User: Which surface of the target, a bacterial DUF6036 domain-containing protein, does this nanobody cover?

Target: MDRSEMIQYLTALSEILAARGIKGELYLVGGAAMALAYDARRSTRDIDAVFAPKDEVYRAAREVAAQFDLPDAWLNDAVKGFLAGPDPEATSVLDLAGLRVLAASPRYMLAMKLLAARREDEADIRFLLRHLQIRDVDEALQAVLDVYPEAQILPRTRYIVEEILLAPGGTG

Starting nanobody: QVQLQESGGGLVQAGGSLRLSCAASGSSISNAIAGWYRQAPGKQREFVAISYEDGTAYAGSVKGRFTISRDNAKNTVYLQMNSLEPEDTAVYYCNVIIGLESYWGQGTQVTVSA

Predicted starting complex, target first:
Amino acid sequence: MDRSEMIQYLTALSEILAARGIKGELYLVGGAAMALAYDARRSTRDIDAVFAPKDEVYRAAREVAAQFDLPDAWLNDAVKGFLAGPDPEATSVLDLAGLRVLAASPRYMLAMKLLAARREDEADIRFLLRHLQIRDVDEALQAVLDVYPEAQILPRTRYIVEEILLAPGGTG
Amino acid sequence: QVQLQESGGGLVQAGGSLRLSCAASGSSISNAIAGWYRQAPGKQREFVAISYEDGTAYAGSVKGRFTISRDNAKNTVYLQMNSLEPEDTAVYYCNVIIGLESYWGQGTQVTVSA
Repeated sequence: MDRSEMIQYLTALSEILAARGIKGELYLVGGAAMALAYDARRSTRDIDAVFAPKDEVYRAAREVAAQFDLPDAWLNDAVKGFLAGPDPEATSVLDLAGLRVLAASPRYMLAMKLLAARREDEADIRFLLRHLQIRDVDEALQAVLDVYPEAQILPRTRYIVEEILLAPGGTG
Repeated sequence: QVQLQESGGGLVQAGGSLRLSCAASGSSISNAIAGWYRQAPGKQREFVAISYEDGTAYAGSVKGRFTISRDNAKNTVYLQMNSLEPEDTAVYYCNVIIGLESYWGQGTQVTVSA
């Protein structure tokens, strides 16, 4: 789904929740947050989020899935590493009648992706480092330390940051 | 800096029409999520309408009466408000989201007299 489809499905979700007298809250991470915020042509398979109230949002999401012939997991809360507490720099990207949608801040997304240290996140890590204007390895690691205890940071996190920032012309 | 300037508010009789404008400067809104919100005295700010690439969405209370549109060449978002009711009386705010940054206008007063 692209950004326009994502907004279409989220507005449909909002209409169902509003009709039930509910204002849901959705905190987007991963590819959905990247697509919604930066690149309207970027697509994502599903929307990874944390949301509340959980049961009501899941029920409404199944109705949206039926309405648009979507997979059951088009909206899911399988997000790893998400903190339950606030992201003080999180941005409200939609504030509809039945749904408020926040995207994780760029620095917070960078921290989550660097902690996970996965190959599939390299393009997002490059984009976030450029967006945040982070060119120094220690500065990138500080973004992780601002969110996570040092004991949780894997040795490969530094290696990935070094490969990205120290590569000639930004190539690997 | 992105700046938003609302205009077009005023006093109108019930059943009348107004067109609100929100002129953006400092960045293009062609890829933005643009919207209108309103706040009546003593109430929370509420959603009115949004416009995005291929679509729009409206609050149930304004559906069929209000139309959001944009003119990307003028970098401007509009809200055409028809069949106005006293309950539509509020300060109307333009909102534009570009990337992860949310921008708000100063608001324009709409007053609908019975």

Expert: It covers the first helix, including R3 and I7, a strand from T91 to L96, and a helical patch around A37 and Y38. Numbering is sequential along each chain, without an antibody scheme. All structures and outcomes here are computed, and none has experimental support. Each mutant is compared with the template, the best design so far.

User: What does I50V+I97L do to the nanobody?

Expert: I50 in CDR2 rests against target L96, and I97 in CDR3 against target V93. The mutant is predicted to bind worse. It has no reliable placement; shortening one side chain and rebranching the other may spoil the fit against the strand.

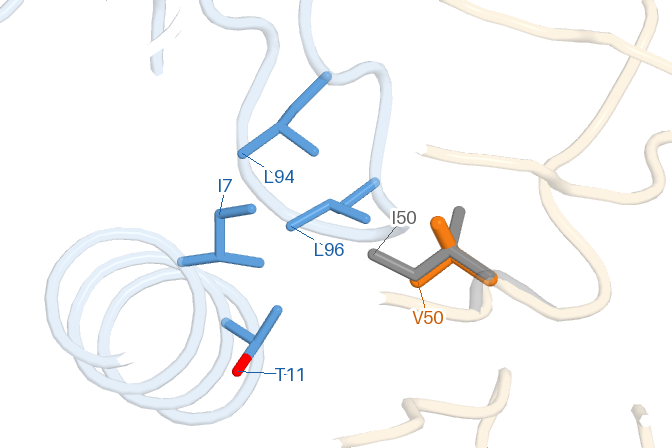
I50V overlaid on the template's pose near target L94 and L96, with old side chains gray, new ones orange and target residues blue. Throughout, dashed lines are the polar contacts of just the one model drawn; only those that persist from model to model count as bonds in the text.

User: And N31Q+Y52V?

Expert: The backbone of N31 in CDR1 hydrogen-bonds to target R3, while Y52 in CDR2 lies against target S4 and I7. Predicted affinity is lower. The pose is uncertain, perhaps because valine cannot cover the helix as a ring does.

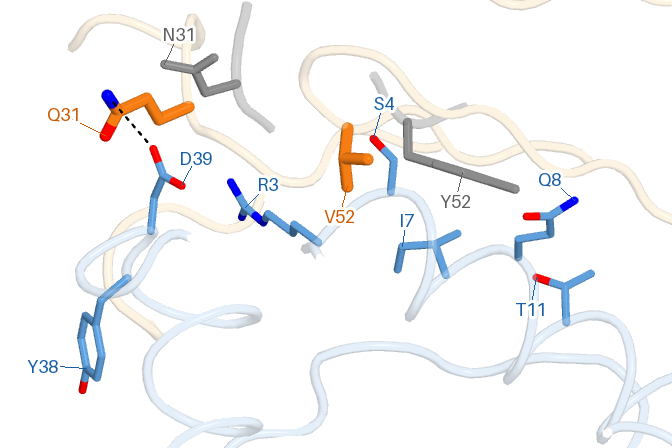
N31Q+Y52V near target R3, S4 and I7.

User: What about I33M+A57N?

Expert: I33 in CDR1 touches target I7 and L94, and A57 in CDR2 meets target T11. This pair underperforms in silico. No dependable pose emerges, though flexible methionine and polar asparagine may both suit these nonpolar contacts poorly.

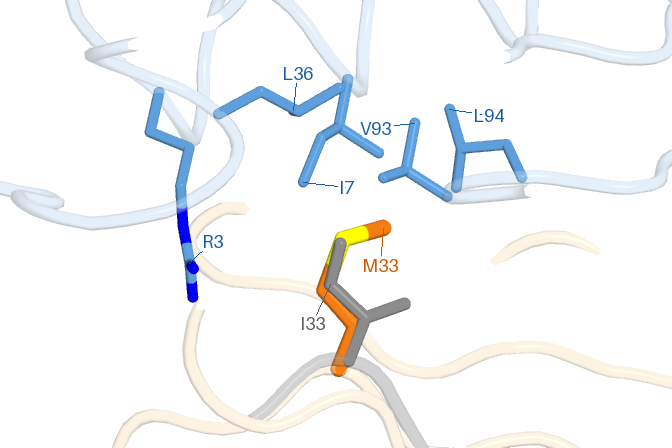
I33M overlaid on the template's pose near target I7 and L94.

User: How does I97V+L100F fare?

Expert: I97 contacts target V93. L100 in CDR3 sits against target A37, Y38 and P106, with a backbone hydrogen bond to T91. The mutant is predicted to bind far more tightly and becomes the template. Those contacts persist, and F100 also reaches target L128 and H131. The larger ring probably fills this pocket better, although valine's share cannot be separated.

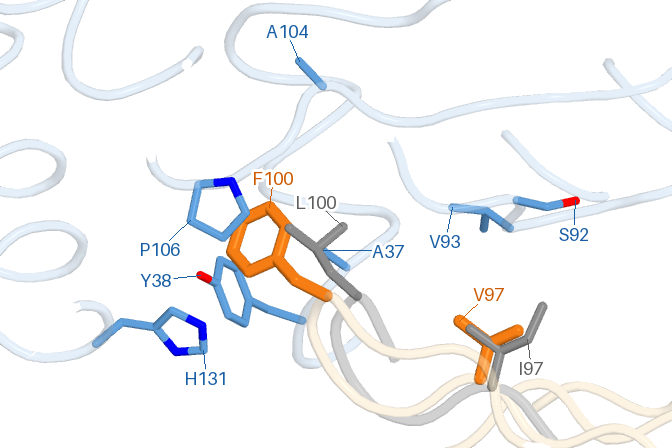
I97V+L100F near target Y38, V93, P106 and H131.

User: What happens with Y52F+F100I?

Expert: Y52 covers target S4 and I7, and F100 occupies the pocket around target Y38. The pair is predicted to destabilize the complex. F52 touches target I7 and Q8, while I100 loses target P106, L128 and H131. Binder V97 and G99 also lose their contacts, suggesting that isoleucine seats CDR3 less well.

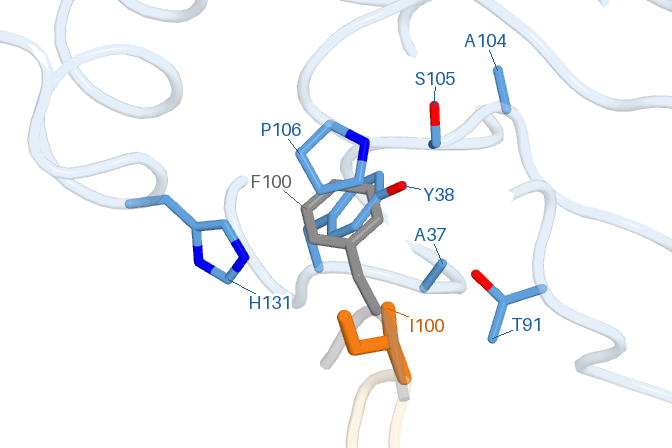
F100I near target A37, Y38, P106 and H131.

User: And I50V+D54E?

Expert: I50 touches target L96, and D54 in CDR2 hydrogen-bonds to target S4. Predicted affinity is much lower. E54 finds no lasting partner, V50 shifts to target L94, and binder I33 loses that residue. F100 gains target M34, but this apparently cannot offset the rearrangement.

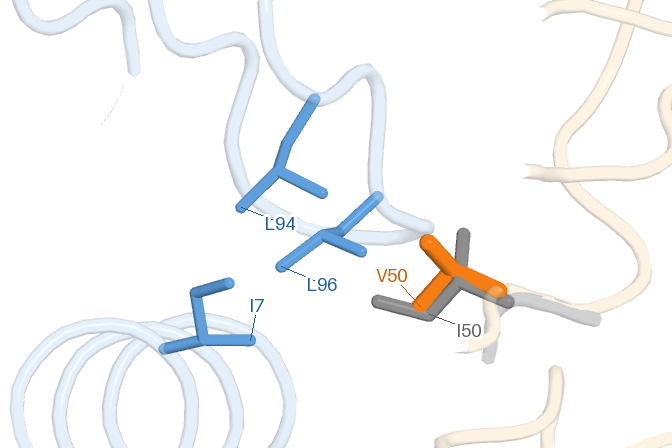
I50V near target I7, L94 and L96.

User: How about E53N+F100L?

Expert: E53 in CDR2 forms a salt bridge with target R3, and F100 extends to target L128 and H131. The mutant is predicted to bind more weakly. N53 hydrogen-bonds to target R3 and S4 without the charge pairing, while L100 touches target S105 but misses L128 and H131. Either loss could matter.

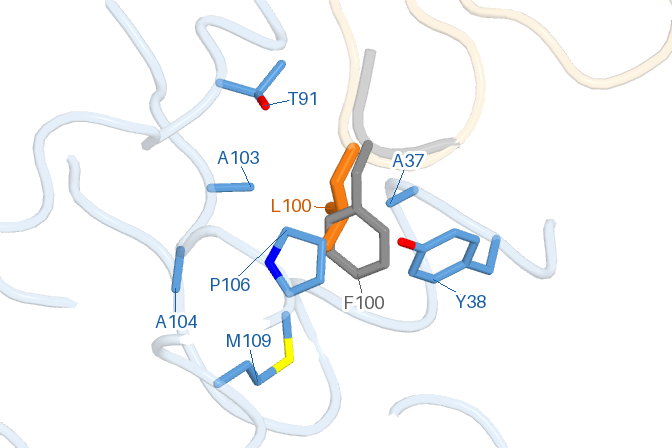
F100L near target A37, Y38 and P106.

User: What does N31Q+Y52D do?

Expert: N31 bonds to target R3 through its backbone, and Y52 lies over target S4 and I7. This mutant underperforms badly in silico. Its placement is unresolved; a short, charged aspartate is probably a poor neighbor for that isoleucine.

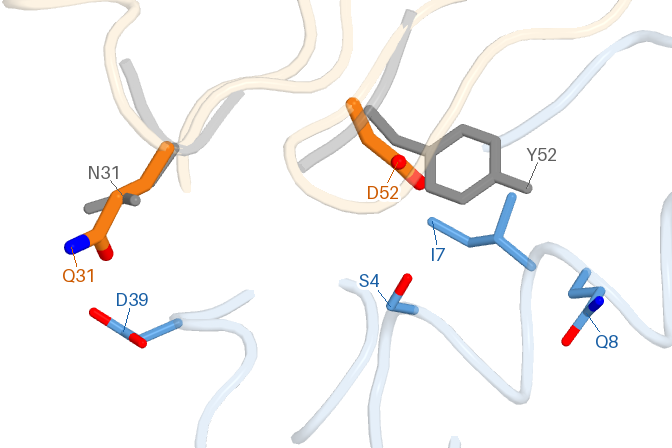
N31Q+Y52D overlaid on the template's pose near target S4, I7 and D39.

User: And D54Y+F100I?

Expert: D54 hydrogen-bonds to target S4, while F100 fills the pocket. Binding is predicted to be far worse. Y54 touches target S4 without the hydrogen bond, I100 falls short of target L128 and H131, and binder G99 loses its backbone bond to target A37. Both loops seem less well anchored.

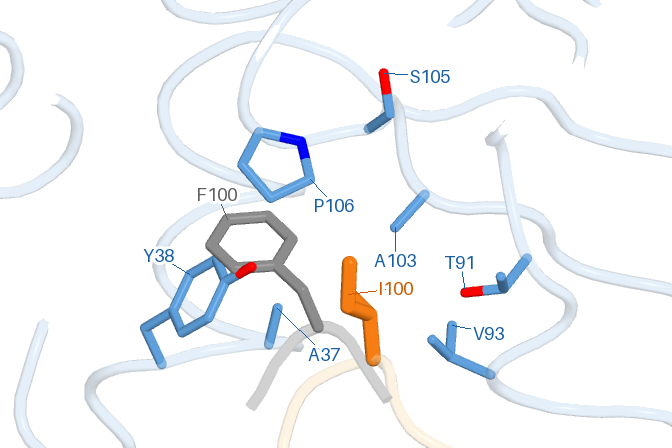
F100I near target A37, Y38 and P106.

User: What about I50F+Y52L?

Expert: I50 meets target L96, and Y52 meets target S4 and I7. The pair is predicted to destabilize the complex severely. No convincing pose results. Both positions stay hydrophobic, so shape may matter as much as greasiness.

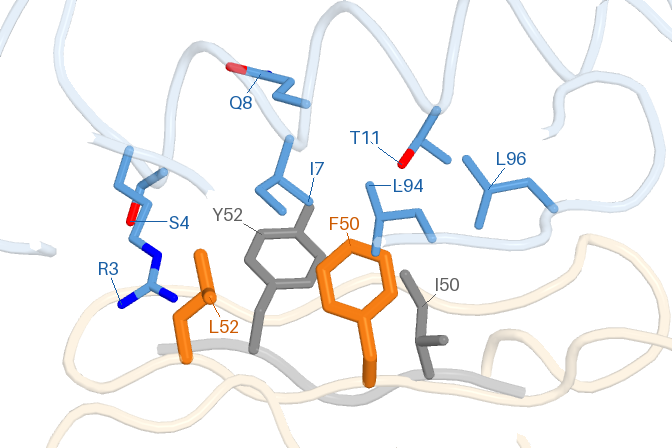
I50F+Y52L near target S4, I7 and L96.

User: How does E53P+F100L compare?

Expert: E53 pairs with target R3, and F100 sits in the pocket. Predicted affinity drops sharply, and the binder's position is uncertain. F100L retains a pose alongside E53N, which points to proline, perhaps because it constrains CDR2 and cannot hydrogen-bond through its side chain.

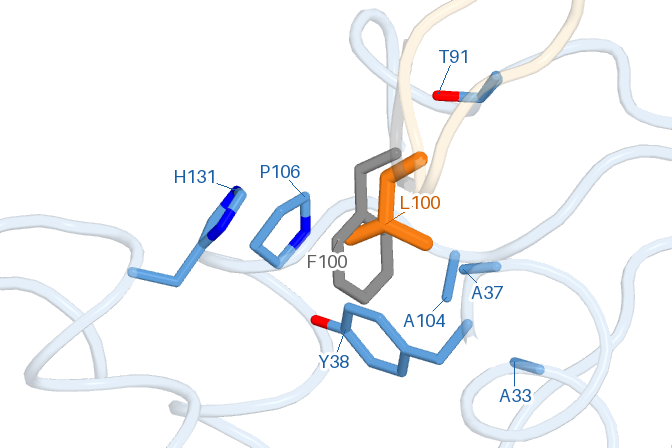
F100L overlaid on the template's pose near target Y38, P106 and H131.

User: And I33V+I50V?

Expert: In this template, I33 touches target R3, I7 and L94, and I50 touches target L96. The mutant is predicted to bind much more weakly. It lacks a trustworthy pose; trimming both side chains may leave a gap between helix and strand.

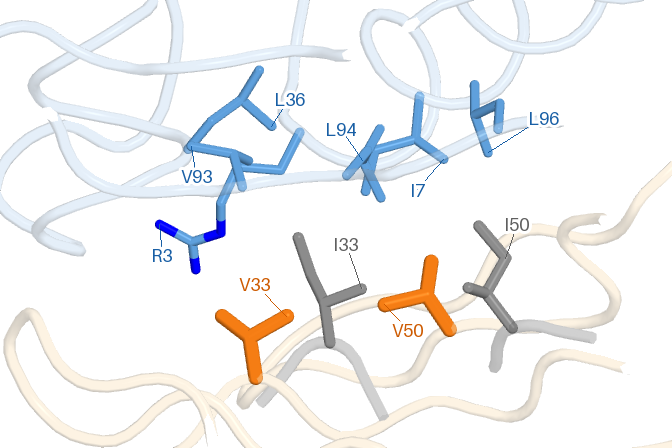
I33V+I50V near target I7, L94 and L96.

User: What happens with I50Y+E53L?

Expert: I50 rests on target L96, and E53 pairs with target R3. In silico, this underperforms by a wide margin. No clear arrangement emerges. Tyrosine may crowd the strand, and leucine cannot form the salt bridge.

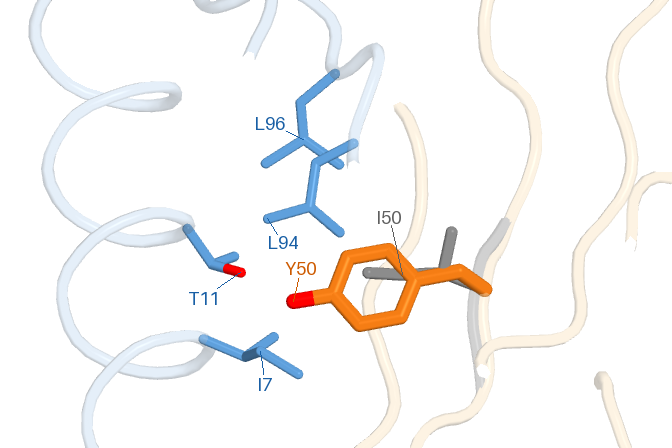
I50Y overlaid on the template's pose near target L94 and L96.

User: How about G99V+S102H?

Expert: Both lie in CDR3, where G99 shares a backbone hydrogen bond with target A37 and S102 grazes target T91 and S92. The mutant is predicted to bind far worse. H102 bonds to the backbone of target S92 and touches V93, but V99 loses its bond and only brushes the pocket. Binder V97 loses target V93, and F100 loses target L128. The loop may need glycine's small size or flexibility.

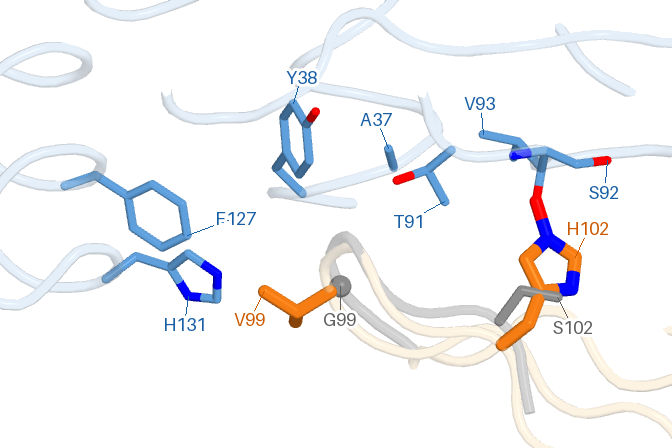
G99V+S102H near target A37, Y38, S92 and V93.

User: And A32Q+Y52E?

Expert: A32 in CDR1 only skims target R3, while Y52 covers target S4 and I7. Predicted affinity is far lower. The pose is unreliable, plausibly because a charge again replaces the ring, though the bulkier glutamine could contribute.

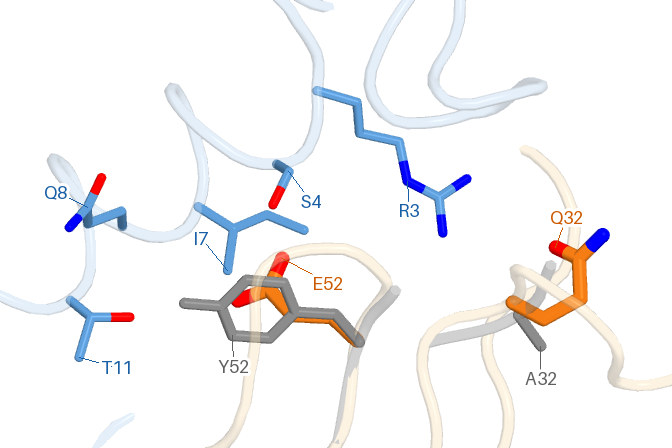
A32Q+Y52E near target R3, S4 and I7.

User: What does N31H+I33V do?

Expert: N31 bonds to target R3, and I33 spans target R3, I7 and L94. The pair is predicted to destabilize the complex. H31 keeps the backbone bond and adds contact with target D39, but V33 retains only target L94. Lost reach toward the helix is the likely cost.

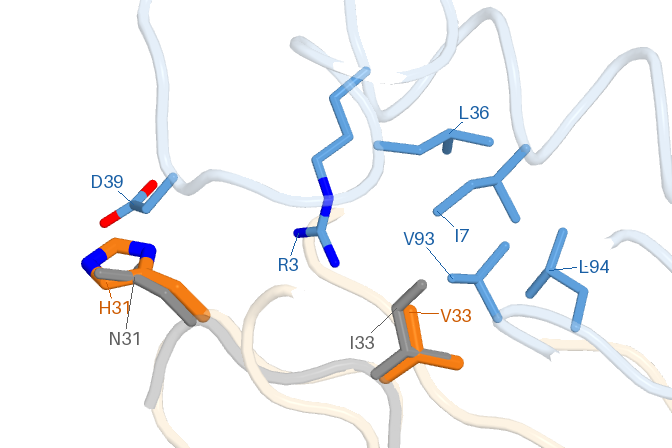
N31H+I33V near target R3, I7, D39 and L94.

User: And Y52F+I98Q?

Expert: Y52 lies against target S4 and I7, and I98 in CDR3 grazes target A37. The mutant outperforms the template in silico and replaces it. F52 keeps the same partners, so the hydroxyl seems dispensable, and Q98 remains peripheral. Binder I33 trades target L94 for L36, I50 gains target L94, F100 gains target M34, and D54 leaves target S4. This repacking may help, but neither mutation can be credited alone.

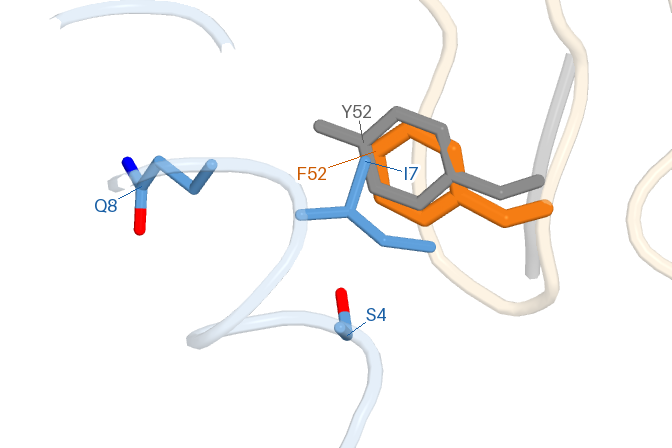
Y52F near target S4, I7 and Q8.

User: Which design is best overall?

Expert: The one carrying Y52F+I97V+I98Q+L100F. It is predicted to bind far better than the start, with moderate confidence in its interface.

Final nanobody: QVQLQESGGGLVQAGGSLRLSCAASGSSISNAIAGWYRQAPGKQREFVAISFEDGTAYAGSVKGRFTISRDNAKNTVYLQMNSLEPEDTAVYYCNVVQGFESYWGQGTQVTVSA

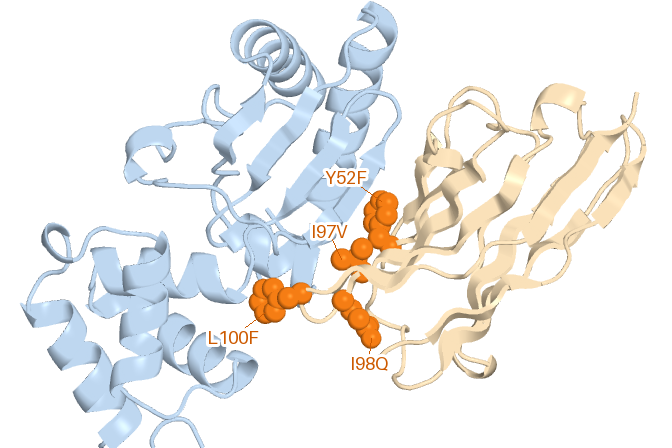
The final complex, with the target pale blue, the binder pale orange and side chains that differ from the start as orange spheres.

User: What does this target want from a binder?

Expert: The predictions favor phenylalanine at binder position 100, filling the pocket lined by target M34, A37, Y38, P106, M109, F127, L128 and H131. Beside it, G99 bonds to the backbone of target A37, and V97 meets target V93.

Along the first helix, they favor an aromatic ring at binder position 52 over target S4 and I7, and glutamate at 53 opposite target R3. Isoleucines at binder positions 33 and 50 cover the hydrophobic surface around target I7, L36 and L94. Framework contacts, never varied here, complete the interface: binder Y37 with target D95, F47 with target L96, and K63 with target E15.

Because every mutation comes paired, single-position preferences remain inferences. They argue against charged or aliphatic residues at binder position 52, smaller side chains at 100, resizing 33 or 50, removing the charge at 53, and adding bulk at 99.